Scientist: The target is a CoA-binding domain-containing protein from Cutaneotrichosporon, with this sequence: MFTEIPPHAEHFMSAPRFAVVGRVLEDDSRFDYKVLEWYTDRKLPVTGVRAPRDGYDNKKGVLGQKVVDDVVSLPDLANTSISVILHPALGIKMMHTLFPEPRRPEAEPHALWFQPGAESDEIWEFVKARGITDKVVLGDHACILVSGDDARKAPKAAL

The starting minibinder is: SVEEDVREFEEDLHLFLSIQAYKFRLVARTGDREAVAAFLREFRYELRRFLRGERARLLAAAARR

The two are predicted to dock like this:
């Protein structure tokens, strides 16, 4: 059964590479882990992003995936779509980092998908002001675990 | 600091609850009473796991103070 896919989710899933930004990543009771697992289970190239803190060892990775400290450390950001599982107070800072003024389109991520809870009016206004609406899945509280396969056009996952 | 720990707990709880609210919205739209009951059982289980993880992180943070 097809679920309605959110606007721009097909563009998001068209990237050759992906990233998951979260605070923890390695706790399997948390959504950031579940999203990283979603990519891993589908063998989609994915990198974790998790800010440094005591007790984290990003060099060990998570779920067999590399983990970097910051979105600017992602390899090939321009060909990477980013799943965002951050509180909006952190997400807005990330957006200012990724989309400085003036814009540098060749150095921007391919797309972003703000998962439920990561959206805010401030982020929505930022996206409009920077003219990047076409790069962003935002609004309607859309979840990649629900709509991601339909956005990928992945008929084999239906088995 | 204590204030950082509280802020992070609140931020993590916000994301957890937002995901649960999203899942509930999907289930509630079906009108299926048994699906809603199943969601509530799973929510209770996931909440307990979330709190167990938060406890571990908060105790580790307290030990570093």
């Amino acid at each position: 059964m097809f679920t309605e896919i959110p606007p721009h989710a097909e563009h998001f899933m068209s990237a050759p590479r992906f990233a998951v930004v979260g605070r923890v990543l390695e706790d399997d009771s948390r959504f950031d882990y579940k999203v990283l697992e979603w990519y891993t289970d589908r063998k989609l190239p994915v990198t974790g992003v998790r800010a440094p803190r005591d007790g984290y060892d990003n060099k060990k990775g998570v779920l067999g995936q590399k983990v970097v400290d910051d979105v600017v450390s992602l390899p090939d950001l321009a060909n990477t779509s980013i799943s965002v599982i951050l509180h909006p107070a952190l997400g807005i800072k990330m957006m200012h980092t990724l989309f400085p003024e003036p814009r540098r389109p060749e150095a921007e991520p391919h797309a972003l998908w703000f998962q439920p809870g990561a959206e805010s009016d401030e982020i929505w206004e930022f996206v409009k002001a920077r003219g990047i609406t076409d790069k962003v899945v935002l609004g309607d509280h859309a979840c990649i675990l629900v709509s991601g396969d339909d956005a990928r056009k992945a008929p084999k996952a239906a088995l | 600091s204590v204030e950082e720990d509280v802020r992070e707990f609140e931020e993590d709880l916000h994301l957890f609850l937002s995901i649960q609210a999203y899942k509930f919205r999907l289930v509630a739209r079906t009108g299926d009473r048994e699906a809603v009951a199943a969601f509530l059982r799973e929510f209770r289980y996931e909440l307990r796991r979330f709190l167990r993880g938060e406890r571990a992180r908060l105790l580790a943070a307290a030990a570093r103070r």

Every complex discussed here is a computed model, so structures and binding outcomes alike are predictions, not measurements.

Would aspartate in place of the binder's Glu11, with lysine in place of Arg49, be expected to raise or lower binding?

Colleague: Lower it, most likely. Asp11 still touches the target's His87 but loses the salt bridge to its Arg23. Lys49 trades a salt bridge with target Asp28 for a hydrogen bond to that residue's backbone. Either loss could matter. The starting design remains the template, the best so far, on which each mutant is built.

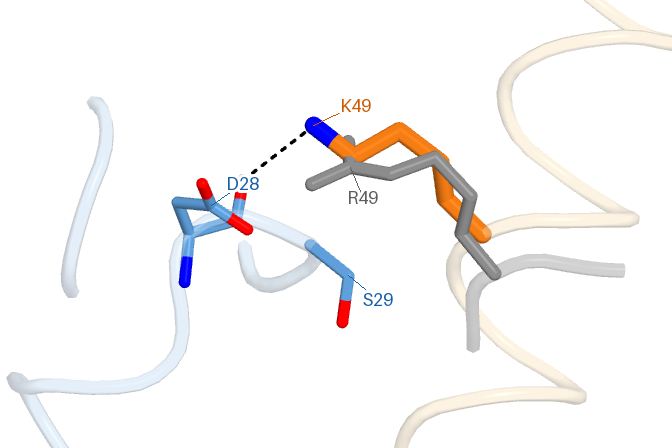
Lysine in place of Arg49 beside target Asp28 and Ser29, with the old side chain gray, the new one orange and target residues blue. Here and below, any dashes link polar atoms that lie close in one sampled model; the text follows the consensus of the predictions, so the two can differ.

Scientist: Could glutamine in place of Asp12 give the binder a tighter hold?

Colleague: No, the predicted hold stays similar, and the template stands. Asp12 pairs with the target's Arg23 and Arg30, whereas neutral glutamine only hydrogen-bonds to Arg30. The binder's Glu11 also loses its bridge, but its Phe50 gains contact with Arg30, which may compensate.

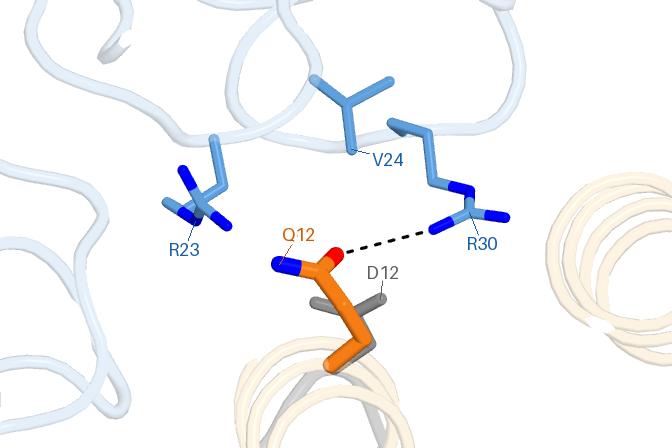
Glutamine in place of Asp12, with target Arg23, Val24 and Arg30.

Scientist: Does tyrosine in place of Leu15, with histidine in place of Arg49, give the target a stronger partner?

Colleague: No, a far weaker one is predicted. The mutant has no reliable modelled position, so its contacts are unknown. Leu15 normally nestles against the target's Ile85, Leu86, His87 and Gly117. Tyrosine may be too bulky there, but its effect can't be separated from the histidine's.

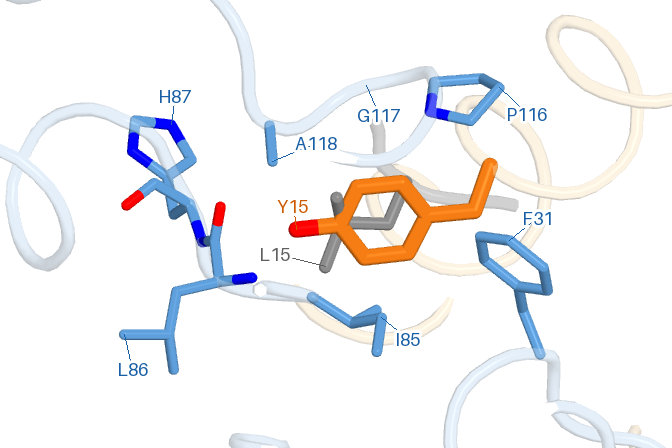
Tyrosine in place of Leu15, with target residues including Ile85, Leu86, His87 and Gly117.

Scientist: Good or bad for binding: lysine in place of Arg49 on its own?

Colleague: Bad, by prediction. Lysine keeps contact with target Ser29, but loses the bridge to Asp28 and sits near the target's similarly charged Lys34. Positive charge alone seems insufficient, and arginine's longer reach and broad tip probably suit Asp28 better.

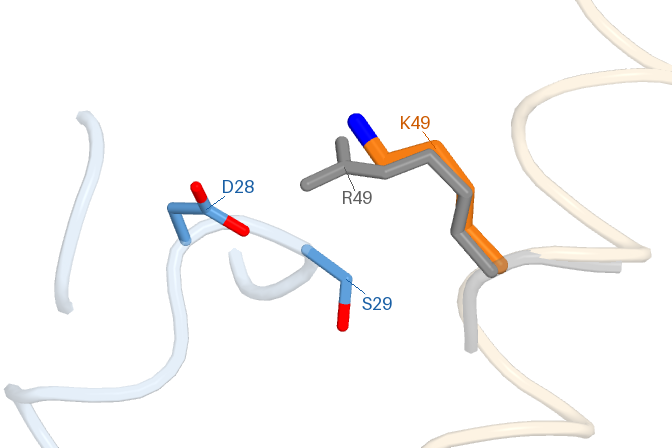
Lysine in place of Arg49, with target Asp28 and Ser29.

Scientist: Is histidine in place of Glu8 favourable or unfavourable?

Colleague: Strongly unfavourable in the predictions. Glu8, on the binder's first helix, forms salt bridges with Arg23 and Arg53 in the target's loops. Histidine still rests against Arg23 but is mostly uncharged, and losing those bridges probably explains the drop. Binder Leu26 also loses touch with target Val146.

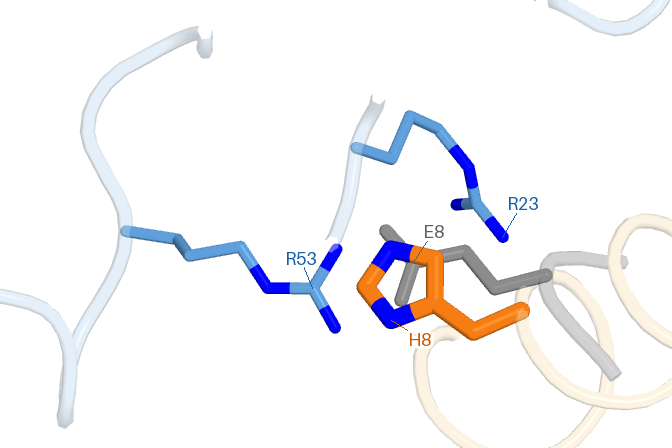
Histidine in place of Glu8, with target Arg23 and Arg53.

Scientist: Relative to the template, would leucine in place of Glu8 raise or lower binding?

Colleague: It is expected to lower it greatly. Leucine lies against the target's Arg23 and Arg53 but cannot pair with their charges. Together with the histidine mutant, this suggests the position needs an acid.

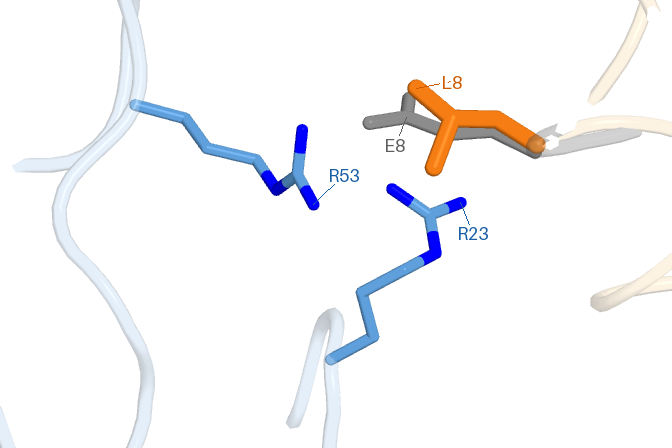
Leucine in place of Glu8, with target Arg23 and Arg53.

Scientist: Could methionine in place of Tyr22 tighten the hold?

Colleague: No, the modelled hold is about the same, so tyrosine stays. Methionine keeps contact with the target's Pro116, Cys143 and Val146 while giving up His141 and Ala142. A flexible hydrophobic side chain apparently serves this patch as well as a ring.

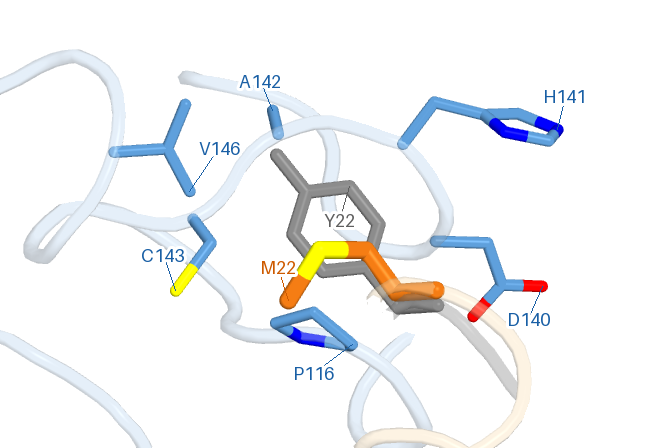
Methionine in place of Tyr22, with target residues including Pro116, His141, Cys143 and Val146.

Scientist: Does glutamate in place of Asp12 make a stronger partner than the template?

Colleague: Yes, a stronger one is predicted, and it becomes the template. Glutamate keeps the bridges to target Arg23 and Arg30, and now leans on Arg23 where aspartate leaned on Arg30. The binder's Phe50 and Glu54 settle against Arg30. The extra methylene probably improves the fit while preserving the charge.

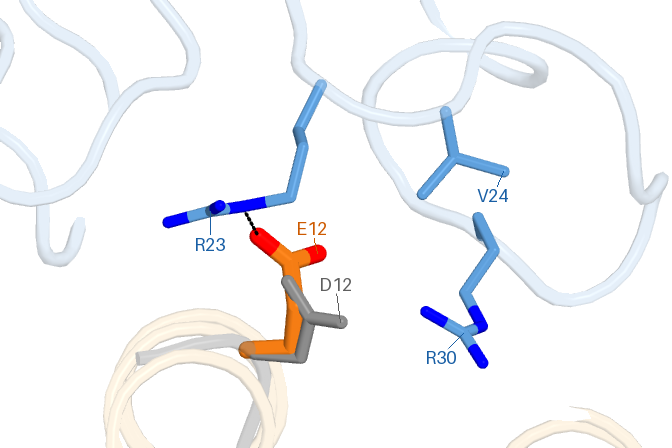
Glutamate in place of Asp12, with target Arg23, Val24 and Arg30.

Scientist: Good or bad: glutamate in place of Tyr22, with histidine in place of Glu46?

Colleague: Bad for predicted binding. Glu22 keeps the target's Pro116 and His141 but leaves Ala142, Cys143 and Val146, a largely nonpolar patch unlikely to welcome a charge. His46 loses the bridge to target Lys34 and only grazes Ser29. Contacts with target Arg23 also thin out. Neither mutation can be blamed alone.

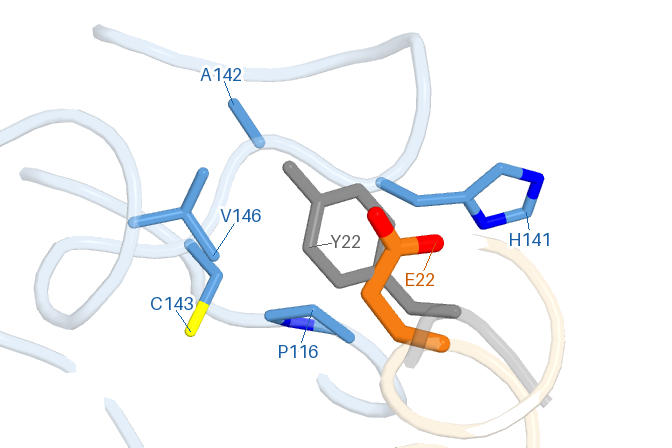
Glutamate in place of Tyr22, with target Pro116, His141, Ala142, Cys143 and Val146.

Scientist: Is glutamine in place of Glu54, with arginine in place of Ala61, favourable or unfavourable?

Colleague: Very unfavourable, as computed. Glu54, on the second helix, pairs with target Arg30, whereas glutamine merely brushes Ser29. Binder Glu12 also loses its bridge to target Arg23. Disrupted charge pairing is a plausible cause. Position 61 has no lasting target contact before or after, though its added positive charge could contribute.

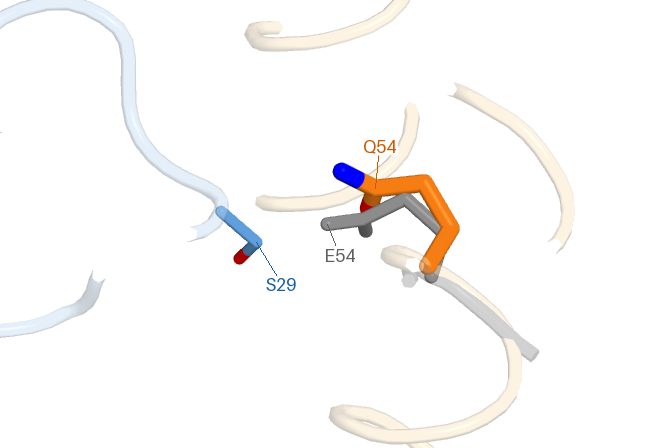
Glutamine in place of Glu54 near target Ser29, with the old binder overlaid on the new pose.

Scientist: Would leucine in place of Lys23, with proline in place of Arg33, be expected to raise or lower binding?

Colleague: Raise it, most likely, and both mutations join the template. Neither original residue steadily touches the target. Nor does Pro33, and Leu23 only skims target Val146, so the contacts explain little. Shedding positive charge may help against this arginine-rich site, but the credit can't be divided.

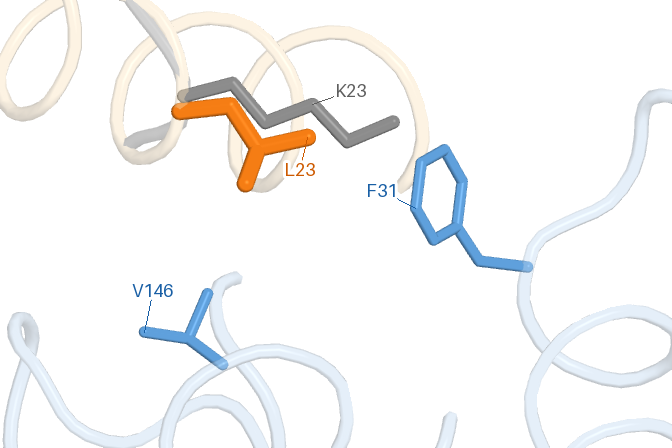
Leucine in place of the binder's Lys23, with target Phe31 and Val146.

Scientist: Could serine in place of Gln20 give a tighter hold?

Colleague: Yes, a tighter hold is predicted, making this the new template. Glutamine has no consistent target contact, and serine hardly reaches target Phe31. However, binder Phe16 now meets Phe31, and Leu15 reaches target Ala118. Binder Arg49 is no longer near the target's positive Lys34, though Leu26 loses a contact with target Phe2. The smaller side chain may let its neighbours seat better.

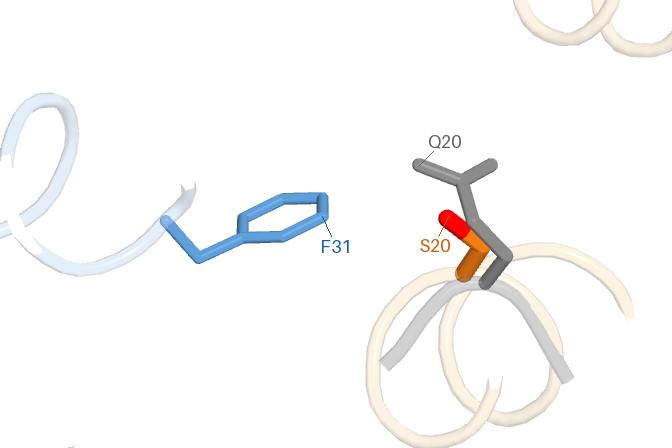
Serine in place of Gln20, with target Phe31.

Scientist: Does tyrosine in place of Leu26 give the target a stronger partner?

Colleague: No, an equivalent one by prediction, so leucine stays. Either residue rests on target Val146. Binder Tyr22 picks up contacts with the target's Asp140 and Val146, without evident benefit.

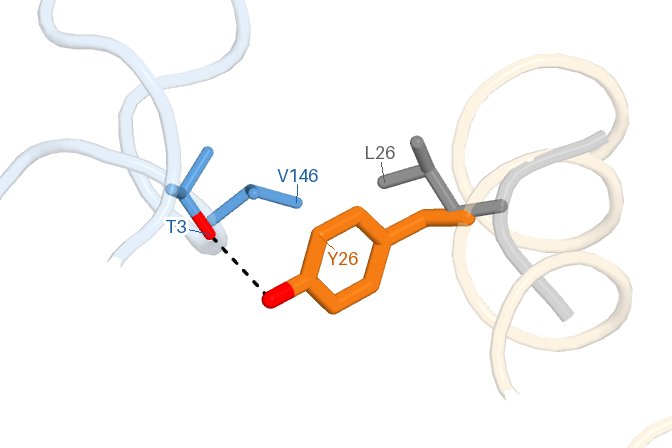
Tyrosine in place of Leu26, with target Thr3 and Val146.

Scientist: Good or bad: tyrosine in place of the binder's Leu23?

Colleague: Bad, as modelled. In the current template, Leu23 lies against target Phe31, while tyrosine meets Val146 instead. Binder Phe16 also loses Phe31, and Leu15 loses the target's His87 and Ala118. The larger ring may unsettle the packing along the first helix.

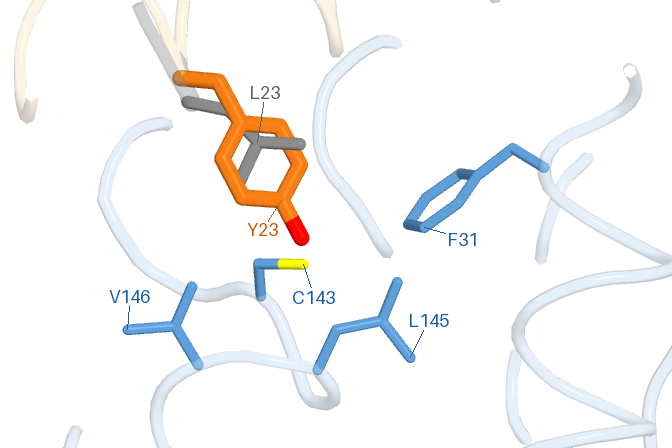
Tyrosine in place of Leu23, with target Phe31, Cys143, Leu145 and Val146.

Scientist: Is leucine in place of Glu54 favourable or unfavourable?

Colleague: Unfavourable, according to the predictions. Leucine gives up the salt bridge and packing with target Arg30. Binder Arg57 gains contact with the target's Val24 and a bridge to Asp27, but also approaches the positive Arg30. Like the earlier mutant carrying Gln54, this suggests Arg30 is best met by an acid here.

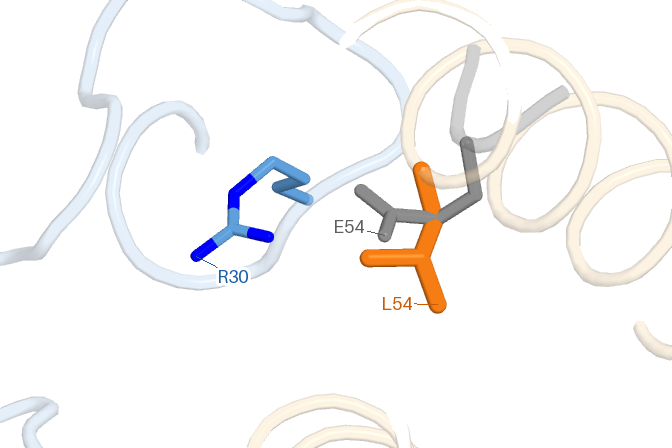
Leucine in place of Glu54, with target Arg30.

Scientist: Would alanine in place of both Ile19 and Phe50 raise or lower binding?

Colleague: It is expected to lower it sharply. Ala19 keeps target Phe31 but loses Pro116. Ala50 touches target Ser29 and hydrogen-bonds through its own backbone to Ser29 and Arg30, but the ring's packing against Arg30 is gone. Binder Glu11 and Glu12 also lose their bridges to target Arg23. Removing bulk probably loosens the wider interface, though either mutation could dominate.

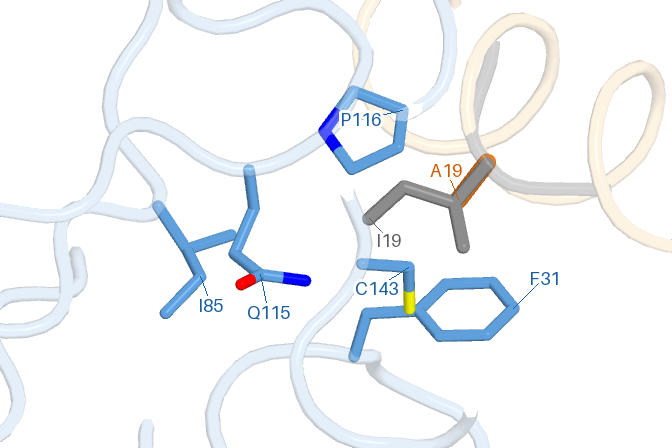
Alanine in place of Ile19, with target Phe31, Ile85, Gln115, Pro116 and Cys143.

Scientist: Which design comes out best overall?

Colleague: The template carrying glutamate in place of Asp12, serine in place of Gln20, leucine in place of Lys23 and proline in place of Arg33. It is predicted to bind far better than the start, with a confidently modelled interface. Its sequence is: SVEEDVREFEEELHLFLSISAYLFRLVARTGDPEAVAAFLREFRYELRRFLRGERARLLAAAARR

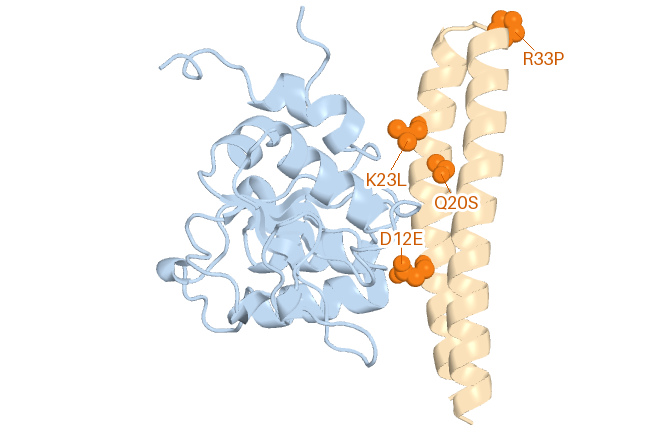
The whole final complex, with the target pale blue, the binder pale orange and side chains that differ from the start as orange spheres.

Scientist: What does this target want from a binder?

Colleague: The predictions favour acids facing the target's Arg23, Arg30 and Arg53, particularly the binder's Glu8 and Glu54, with glutamate preferred over aspartate or glutamine at position 12. Arginine suits position 49, opposite target Asp28. Binder Glu11 and Glu46 also form salt bridges, though their individual worth is unresolved.

They also favour hydrophobic side chains along the first helix: Leu15 against the target loop around Ile85, and Phe16, Ile19 and Leu23 around target Phe31, with a small serine at position 20. Phe50 adds packing on target Arg30 from the second helix. Position 22 accepts tyrosine or methionine, and position 26 leucine or tyrosine.

The predictions argue against removing the acids at binder positions 8 and 54, lysine at 49 and tyrosine at 23. On evidence from paired mutations only, they also discourage tyrosine at 15, an acid at 22 and trimming 19 and 50 to alanine.